Reshaping a minibinder against HypA

The starting design is a helical minibinder of 94 residues that lies across the strands and neighbouring loops of HypA, a hydrogenase maturation nickel metallochaperone from Actinomycetes. Every structure and binding effect described here is computed, not measured.

Target sequence: MTTPLDGNVLAGALANLLVPDPTNLQARCTNCGQVAPIAEAVVYPDAPGLVARCRTCDHVLAAIVDDKDKTYLSLSGLSAIALPK

Starting binder sequence: SPYSRKLRKKLIKAYKKLLKKLKKDDPELAQELKDFVKRVKNESKDLSNGIELFEVYLQGVAKESKFGKEFLNMAKIAGKLTADEFEKFLNAVN

Predicted structure:
């Protein structure tokens, strides 16, 4: 049995999302398996936020909800986001 | 379906119960929840997207409240609703 680590160990990898245009990152739709730049998602500006859906199968990939002083991000339909090295 | 109608009624009940608790313990959050639900009803063009935004909102604010479990329960129920049943929820609580 190995001792698990806490989430702080993810910091370096997650920082690689902070690129000039993160929508050029490739990601996989969890529903149909399509791999494409996030920029190819169909985005619905449906206040109070944004819903991004897979261009191929219409599955929800991501959502952004703007609240009063916080923004909530969901990436529930994306997997295997390819981060730069 | 009868299952989806049951879930809608369950969501209405959970919403009203949570709102009552929040009005006592965190009236600012109670007002924010009411405002968000009203905004979804009035501004969402496609309620299948509105459901997703509502779920994400509930999951996000759950971390900020001692009633976080109640927020997460509502998100779980909402995610199982059809757009038609979600619309009925929105009408019933606004």
């Amino acid at each position: 049995m190995t001792t698990p680590l806490d989430g702080n160990v993810l910091a370096g990898a997650l920082a690689n999302l902070l690129v000039p245009d993160p929508t050029n990152l490739q990601a996989r739709c969890t529903n149909c398996g399509q791999v494409a730049p996030i920029a190819e998602a169909v985005v619905y500006p449906d206040a109070p936020g944004l819903v991004a859906r897979c261009r191929t199968c219409d599955h929800v990939l991501a959502a952004i909800v703007d609240d009063k002083d916080k923004t909530y991000l969901s990436l529930s339909g994306l997997s295997a986001i390819a981060l730069p090295k | 379906s009868p299952y989806s109608r049951k879930l809608r009624k369950k969501l209405i009940k959970a919403y009203k119960k949570l709102l009552k608790k929040l009005k006592k313990d965190d009236p600012e959050l109670a007002q924010e929840l009411k405002d968000f639900v009203k905004r979804v009803k009035n501004e969402s063009k496609d309620l299948s997207n509105g459901i997703e935004l509502f779920e994400v909102y509930l999951q996000g604010v759950a971390k900020e409240s001692k009633f976080g479990k109640e927020f997460l329960n509502m998100a779980k129920i909402a995610g199982k609703l059809t757009a038609d049943e979600f619309e009925k929820f929105l009408n019933a609580v606004n």

The binder's helix 3 sets Leu53 and Val56 on a mostly nonpolar patch around target Val51 and Val65, while its Asn49 hydrogen-bonds to target Arg53. From helix 2, Phe36, Arg39 and Val40 gather around target Pro48, and the loop between these helices meets target Asp46. Each mutant is made from and compared with the reference, the best binder design so far, beginning with this one.

Is Ser48→Glu harmful or helpful? Neither, the prediction suggests, so the reference stays. Binder position 48, on helix 3, only grazes target Arg53 with either side chain, and the added negative charge forms no steady salt bridge.

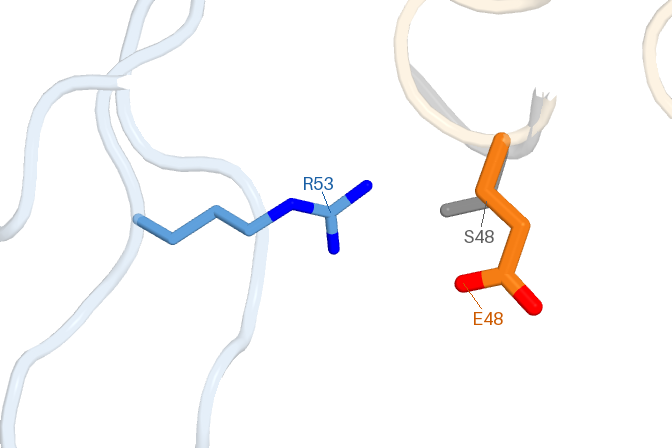
Ser48→Glu beside target Arg53, with the old side chain in gray, the new one in orange and the target in blue. Throughout, dashed lines are the polar contacts of just the one model drawn; a bond that most other predictions lack is treated as absent in the text.

How does Glu52→Thr/Ile77→Val/Ala78→Val stack up against the reference? Roughly level in predicted binding, and it is not kept. On helix 3, Thr52 holds on to target Val60 and adds Val51, while binder Glu28 loses its salt bridge to target Lys68. Positions 77 and 78, on helix 4, make no lasting target contact before or after.

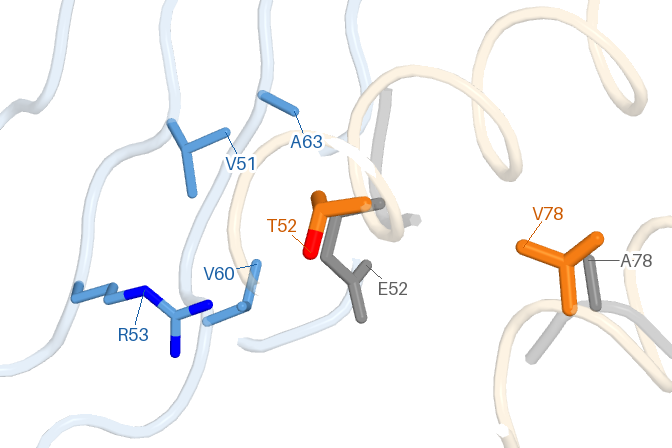
Glu52→Thr and Ala78→Val, with target Val51, Arg53, Val60 and Ala63.

Does Glu43→Leu/Glu52→Leu/Val56→Ile bind more tightly or more loosely than the reference? Far more loosely, by prediction. In the reference, Glu43 rests on target Ala47, Glu52 on target Val60, and Val56 on target Val65, Tyr72 and Ser74. The more hydrophobic mutant cannot be placed reliably, so no new contacts reveal which change is responsible.

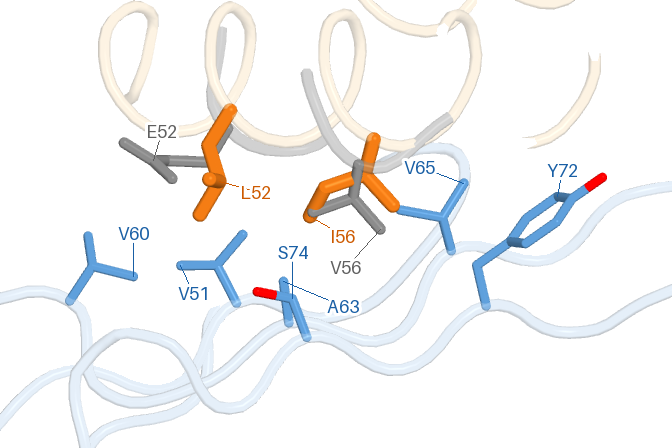
Val56→Ile and Glu52→Leu, with target Val51, Val60, Ala63, Val65, Tyr72 and Ser74.

Is binding impaired by Lys16→Arg? No, it is predicted to be preserved, and the reference stands. One positive side chain replaces another on helix 1, and neither stays in touch with the target.

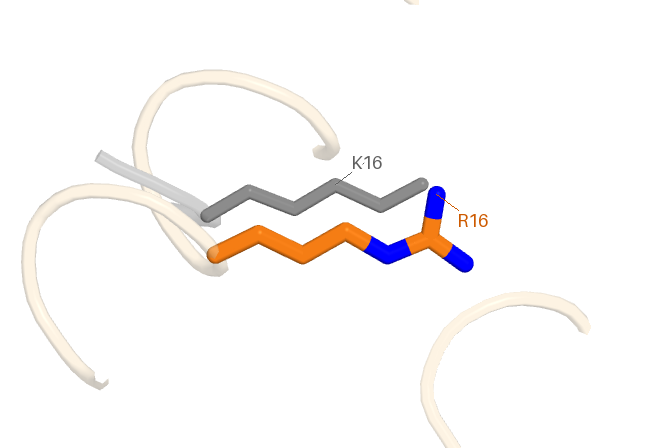
Lys16→Arg, with no target residue near enough to draw.

How does Glu43→Ile/Asn49→Ile affect the favourability of binding? It drops sharply in the model, which finds no dependable arrangement for the complex. Isoleucine cannot replace the hydrogen bond from binder Asn49 to target Arg53. That is a plausible cause, but losing Glu43 from helix 2 may also matter.

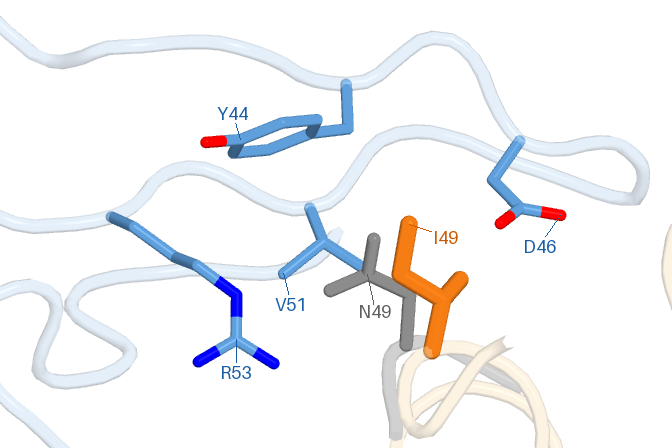
Asn49→Ile laid onto the reference's pose, with target Tyr44, Asp46, Val51 and Arg53.

Is Glu28→Arg/Phe36→Tyr/Gly60→Ala worth synthesizing for tighter binding? No, it is expected to bind worse, and its placement is uncertain. It reverses the charge facing target Lys68, adds a hydroxyl to the ring lying on target Pro48 and Val65, and adds a methyl near target Tyr72. Any of these could be the cost.

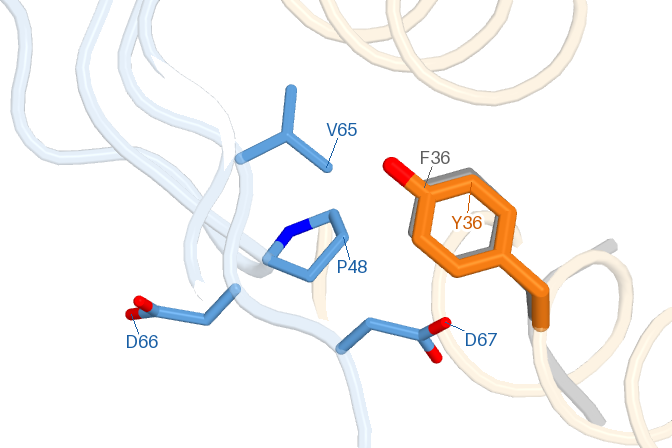
Phe36→Tyr, with target Pro48, Val65, Asp66 and Asp67.

Is Glu32→Asp/Glu55→Lys harmful or helpful? Helpful, according to the prediction, and it becomes the reference. On helix 2, the shorter Asp32 still sits near the like-charged target Asp67 but now leans on target Lys68. Position 55, on helix 3, reverses its charge without holding any target contact. Neither change can be credited alone.

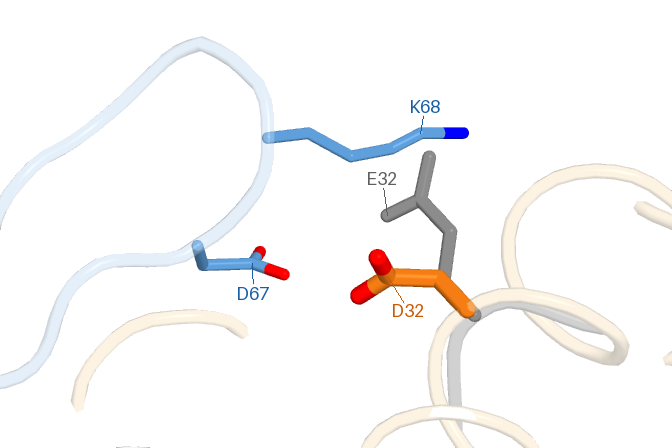
Glu32→Asp, with target Asp67 and Lys68.

How does Lys63→Met stack up against the reference? Ahead in computed binding, so it is carried forward. The lysine on helix 3 has no steady partner, whereas methionine lies against target Tyr72. A flexible nonpolar chain suits an aromatic ring, which probably outweighs the lost hydrogen bond from binder Glu64 to that tyrosine.

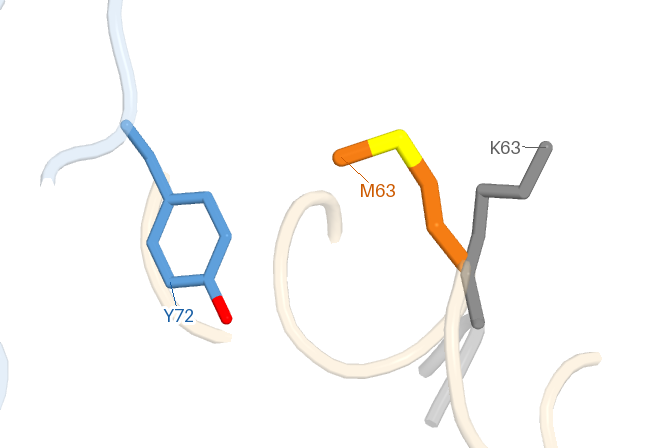
Lys63→Met beside target Tyr72.

Does Glu28→Lys bind more tightly or more loosely? Neither; it is modelled to bind about as well and is not kept. By now Glu28, on helix 2, only brushes target Lys68. Lys28 forms a salt bridge with target Asp69, and binder Asp32 forms another with target Lys68. Such pairs may gain little because water competes for the charges.

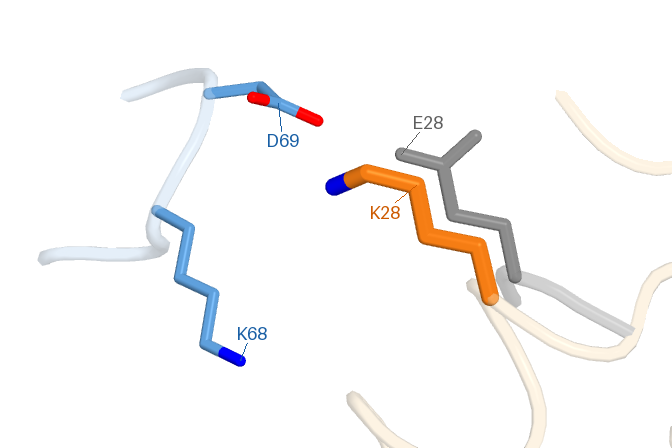
Glu28→Lys, with target Lys68 and Asp69.

Is binding impaired by Lys10→Arg/Asp46→Arg/Ser48→Glu? Not at all; it is predicted to be enhanced, and this becomes the reference. In the binder's loop, Asp46 makes a backbone hydrogen bond to the target's own Asp46. Arg46 instead forms a salt bridge with target Asp58 and lies against target Arg53, despite their shared charge. It is the likeliest contributor, since position 10 makes no lasting contact and Glu48, still only grazing Arg53, is neutral alone, but this mutant does not isolate it.

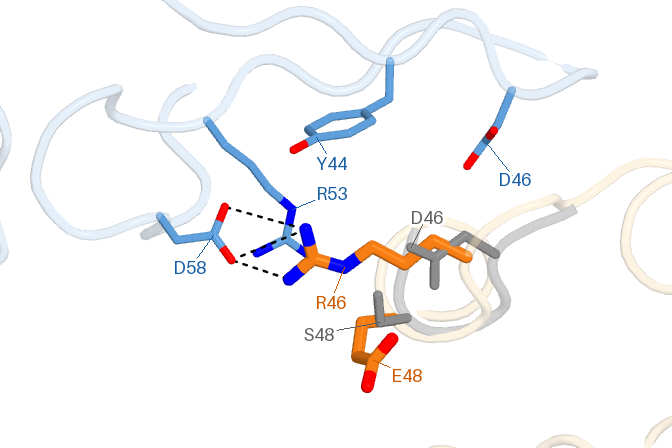
Asp46→Arg and Ser48→Glu, with target Tyr44, Asp46, Arg53 and Asp58.

What does Asp32→Glu/Arg46→Asp do to the favourability of binding? It goes down in the calculation. Both changes restore starting residues. Either acid at position 32 sits near target Asp67, but binder Asp46 gives up the contacts with target Asp58 and Arg53, which seems the greater loss.

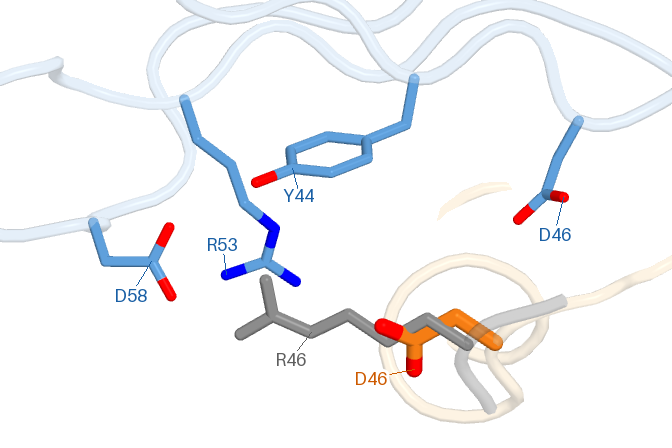
Arg46→Asp, with target Tyr44, Asp46, Arg53 and Asp58.

Is Phe36→Met/Arg46→Val worth making for a tighter grip? No, its predicted binding is weaker. Met36 keeps target Pro48 but loses Val65, and binder Val40 also leaves that proline. Val46 offers a backbone hydrogen bond to target Asp46 in place of the salt bridge. Both the thinner packing and the missing charge may count.

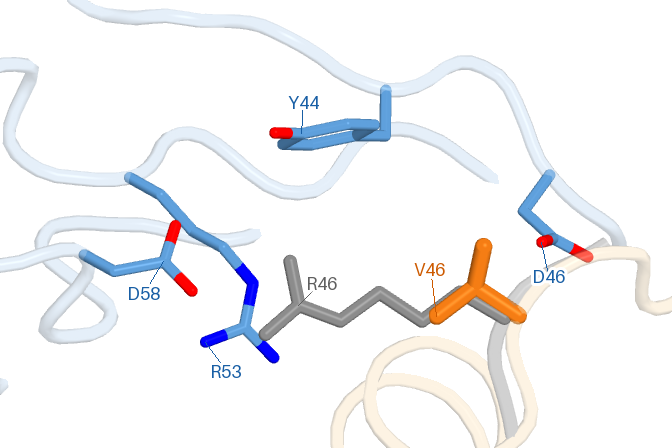
Arg46→Val, with target Tyr44, Asp46, Arg53 and Asp58.

Is Arg46→Asp/Glu52→Thr/Tyr57→Phe harmful or helpful? Harmful, the model suggests. Thr52 trades target Val60 for Val51, while Phe57, on helix 3, keeps target Val65 and adds Asp67. The salt bridge to target Asp58 disappears again. Every mutant that removes binder Arg46 falls behind, which points to that residue, although each carries other changes.

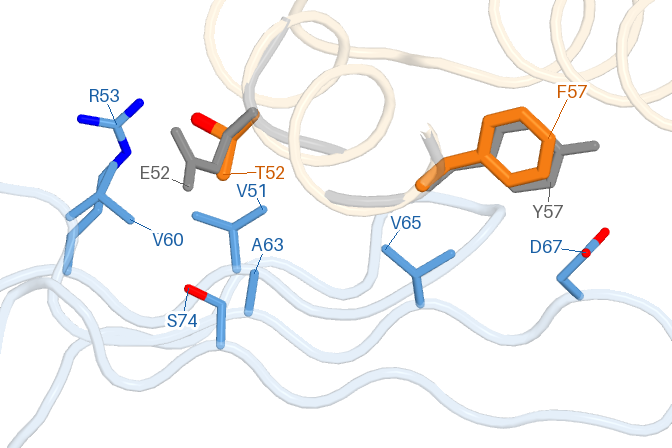
Glu52→Thr and Tyr57→Phe, with target residues including Val51, Val60, Val65 and Asp67.

How does Leu53→Tyr/Gly60→Met compare with the reference? Far behind it in predicted binding. Leu53 nestles among target Ala47, Pro48, Gly49, Val51 and Val65. Tyr53 gains hydrogen bonds to target Asp46 and the Gly49 backbone but leaves Ala47 and Val65, while Met60 settles on target Tyr72. Meanwhile binder Phe36, Arg39 and Val40 all lose target Pro48, so the added bulk seems to dislodge helix 2.

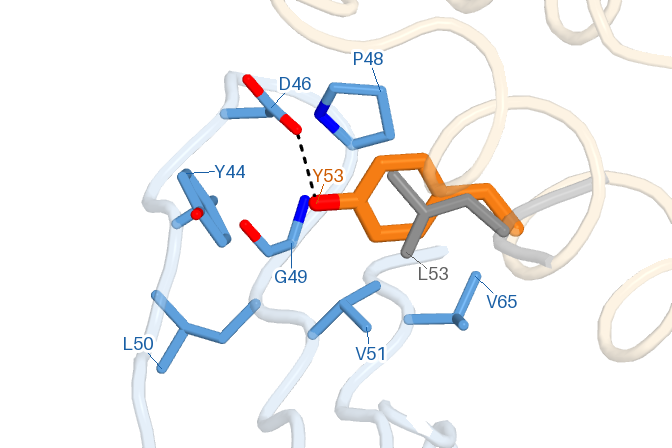
Leu53→Tyr, with target residues including Asp46, Pro48, Gly49, Val51 and Val65.

Does Ser44→Leu bind more tightly or more loosely? More loosely, as modelled. This loop serine only skims target Asp46 and Ala47, whereas leucine presses on that aspartate. A greasy side chain probably shields the charge from water without offering a polar partner.

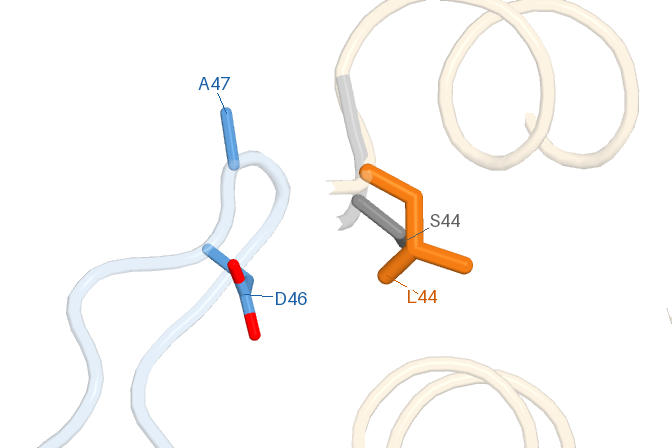
Ser44→Leu, with target Asp46 and Ala47.

Is binding impaired by Asp32→Trp/Asn49→Met? Yes, severely, by prediction. Trp32 covers target Asp67 and Lys68. Met49 still touches target Tyr44, Val51 and Arg53 but lacks asparagine's hydrogen bond, and binder Arg46 loses target Arg53 and Asp58. Both mutants with a nonpolar residue at position 49 fare much worse, suggesting that this polar network matters, though neither tests it alone.

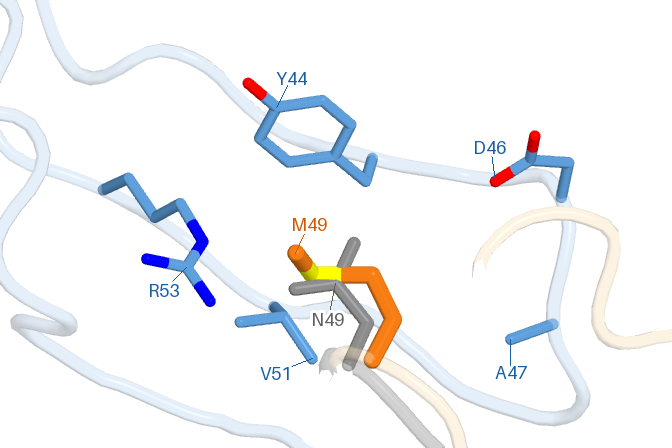
Asn49→Met, with target Tyr44, Asp46, Ala47, Val51 and Arg53.

The best design overall carries Lys10→Arg/Glu32→Asp/Asp46→Arg/Ser48→Glu/Glu55→Lys/Lys63→Met. It is predicted to bind far better than the start, with a confidently modelled interface.

Final binder sequence: SPYSRKLRKRLIKAYKKLLKKLKKDDPELAQDLKDFVKRVKNESKRLENGIELFKVYLQGVAMESKFGKEFLNMAKIAGKLTADEFEKFLNAVN

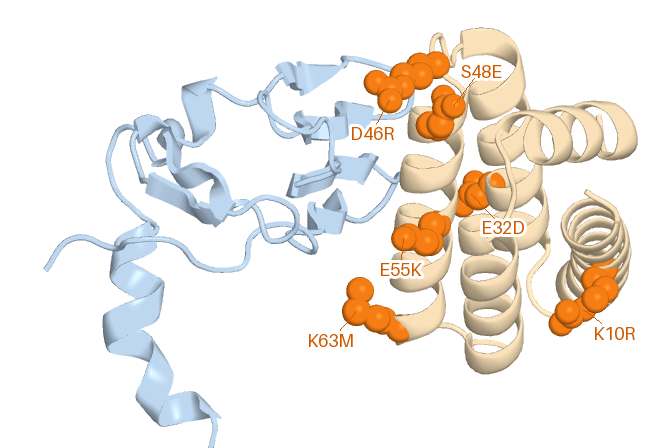
The final complex, with the target in pale blue, the binder in pale orange and the side chains that differ from the start as orange spheres.

Against HypA, the predictions favour a closely fitted nonpolar centre: binder Phe36 and Val40 on target Pro48, binder Leu53 between target Pro48, Val51 and Val65, and binder Val56 and Tyr57 on Val65. At one edge they favour methionine at binder position 63 against target Tyr72, the only gain traced to a single change. At the other they appear to favour polar partners, with binder Asn49 hydrogen-bonding to target Arg53 and binder Arg46 reaching target Asp58.

They disfavour leucine at binder position 44 and, judging from combined changes, nonpolar residues at 43 and 49, extra bulk at 53 and 60, and replacement of Phe36 or Arg46. Extra salt bridges to target Lys68 and Asp69 bring no predicted benefit.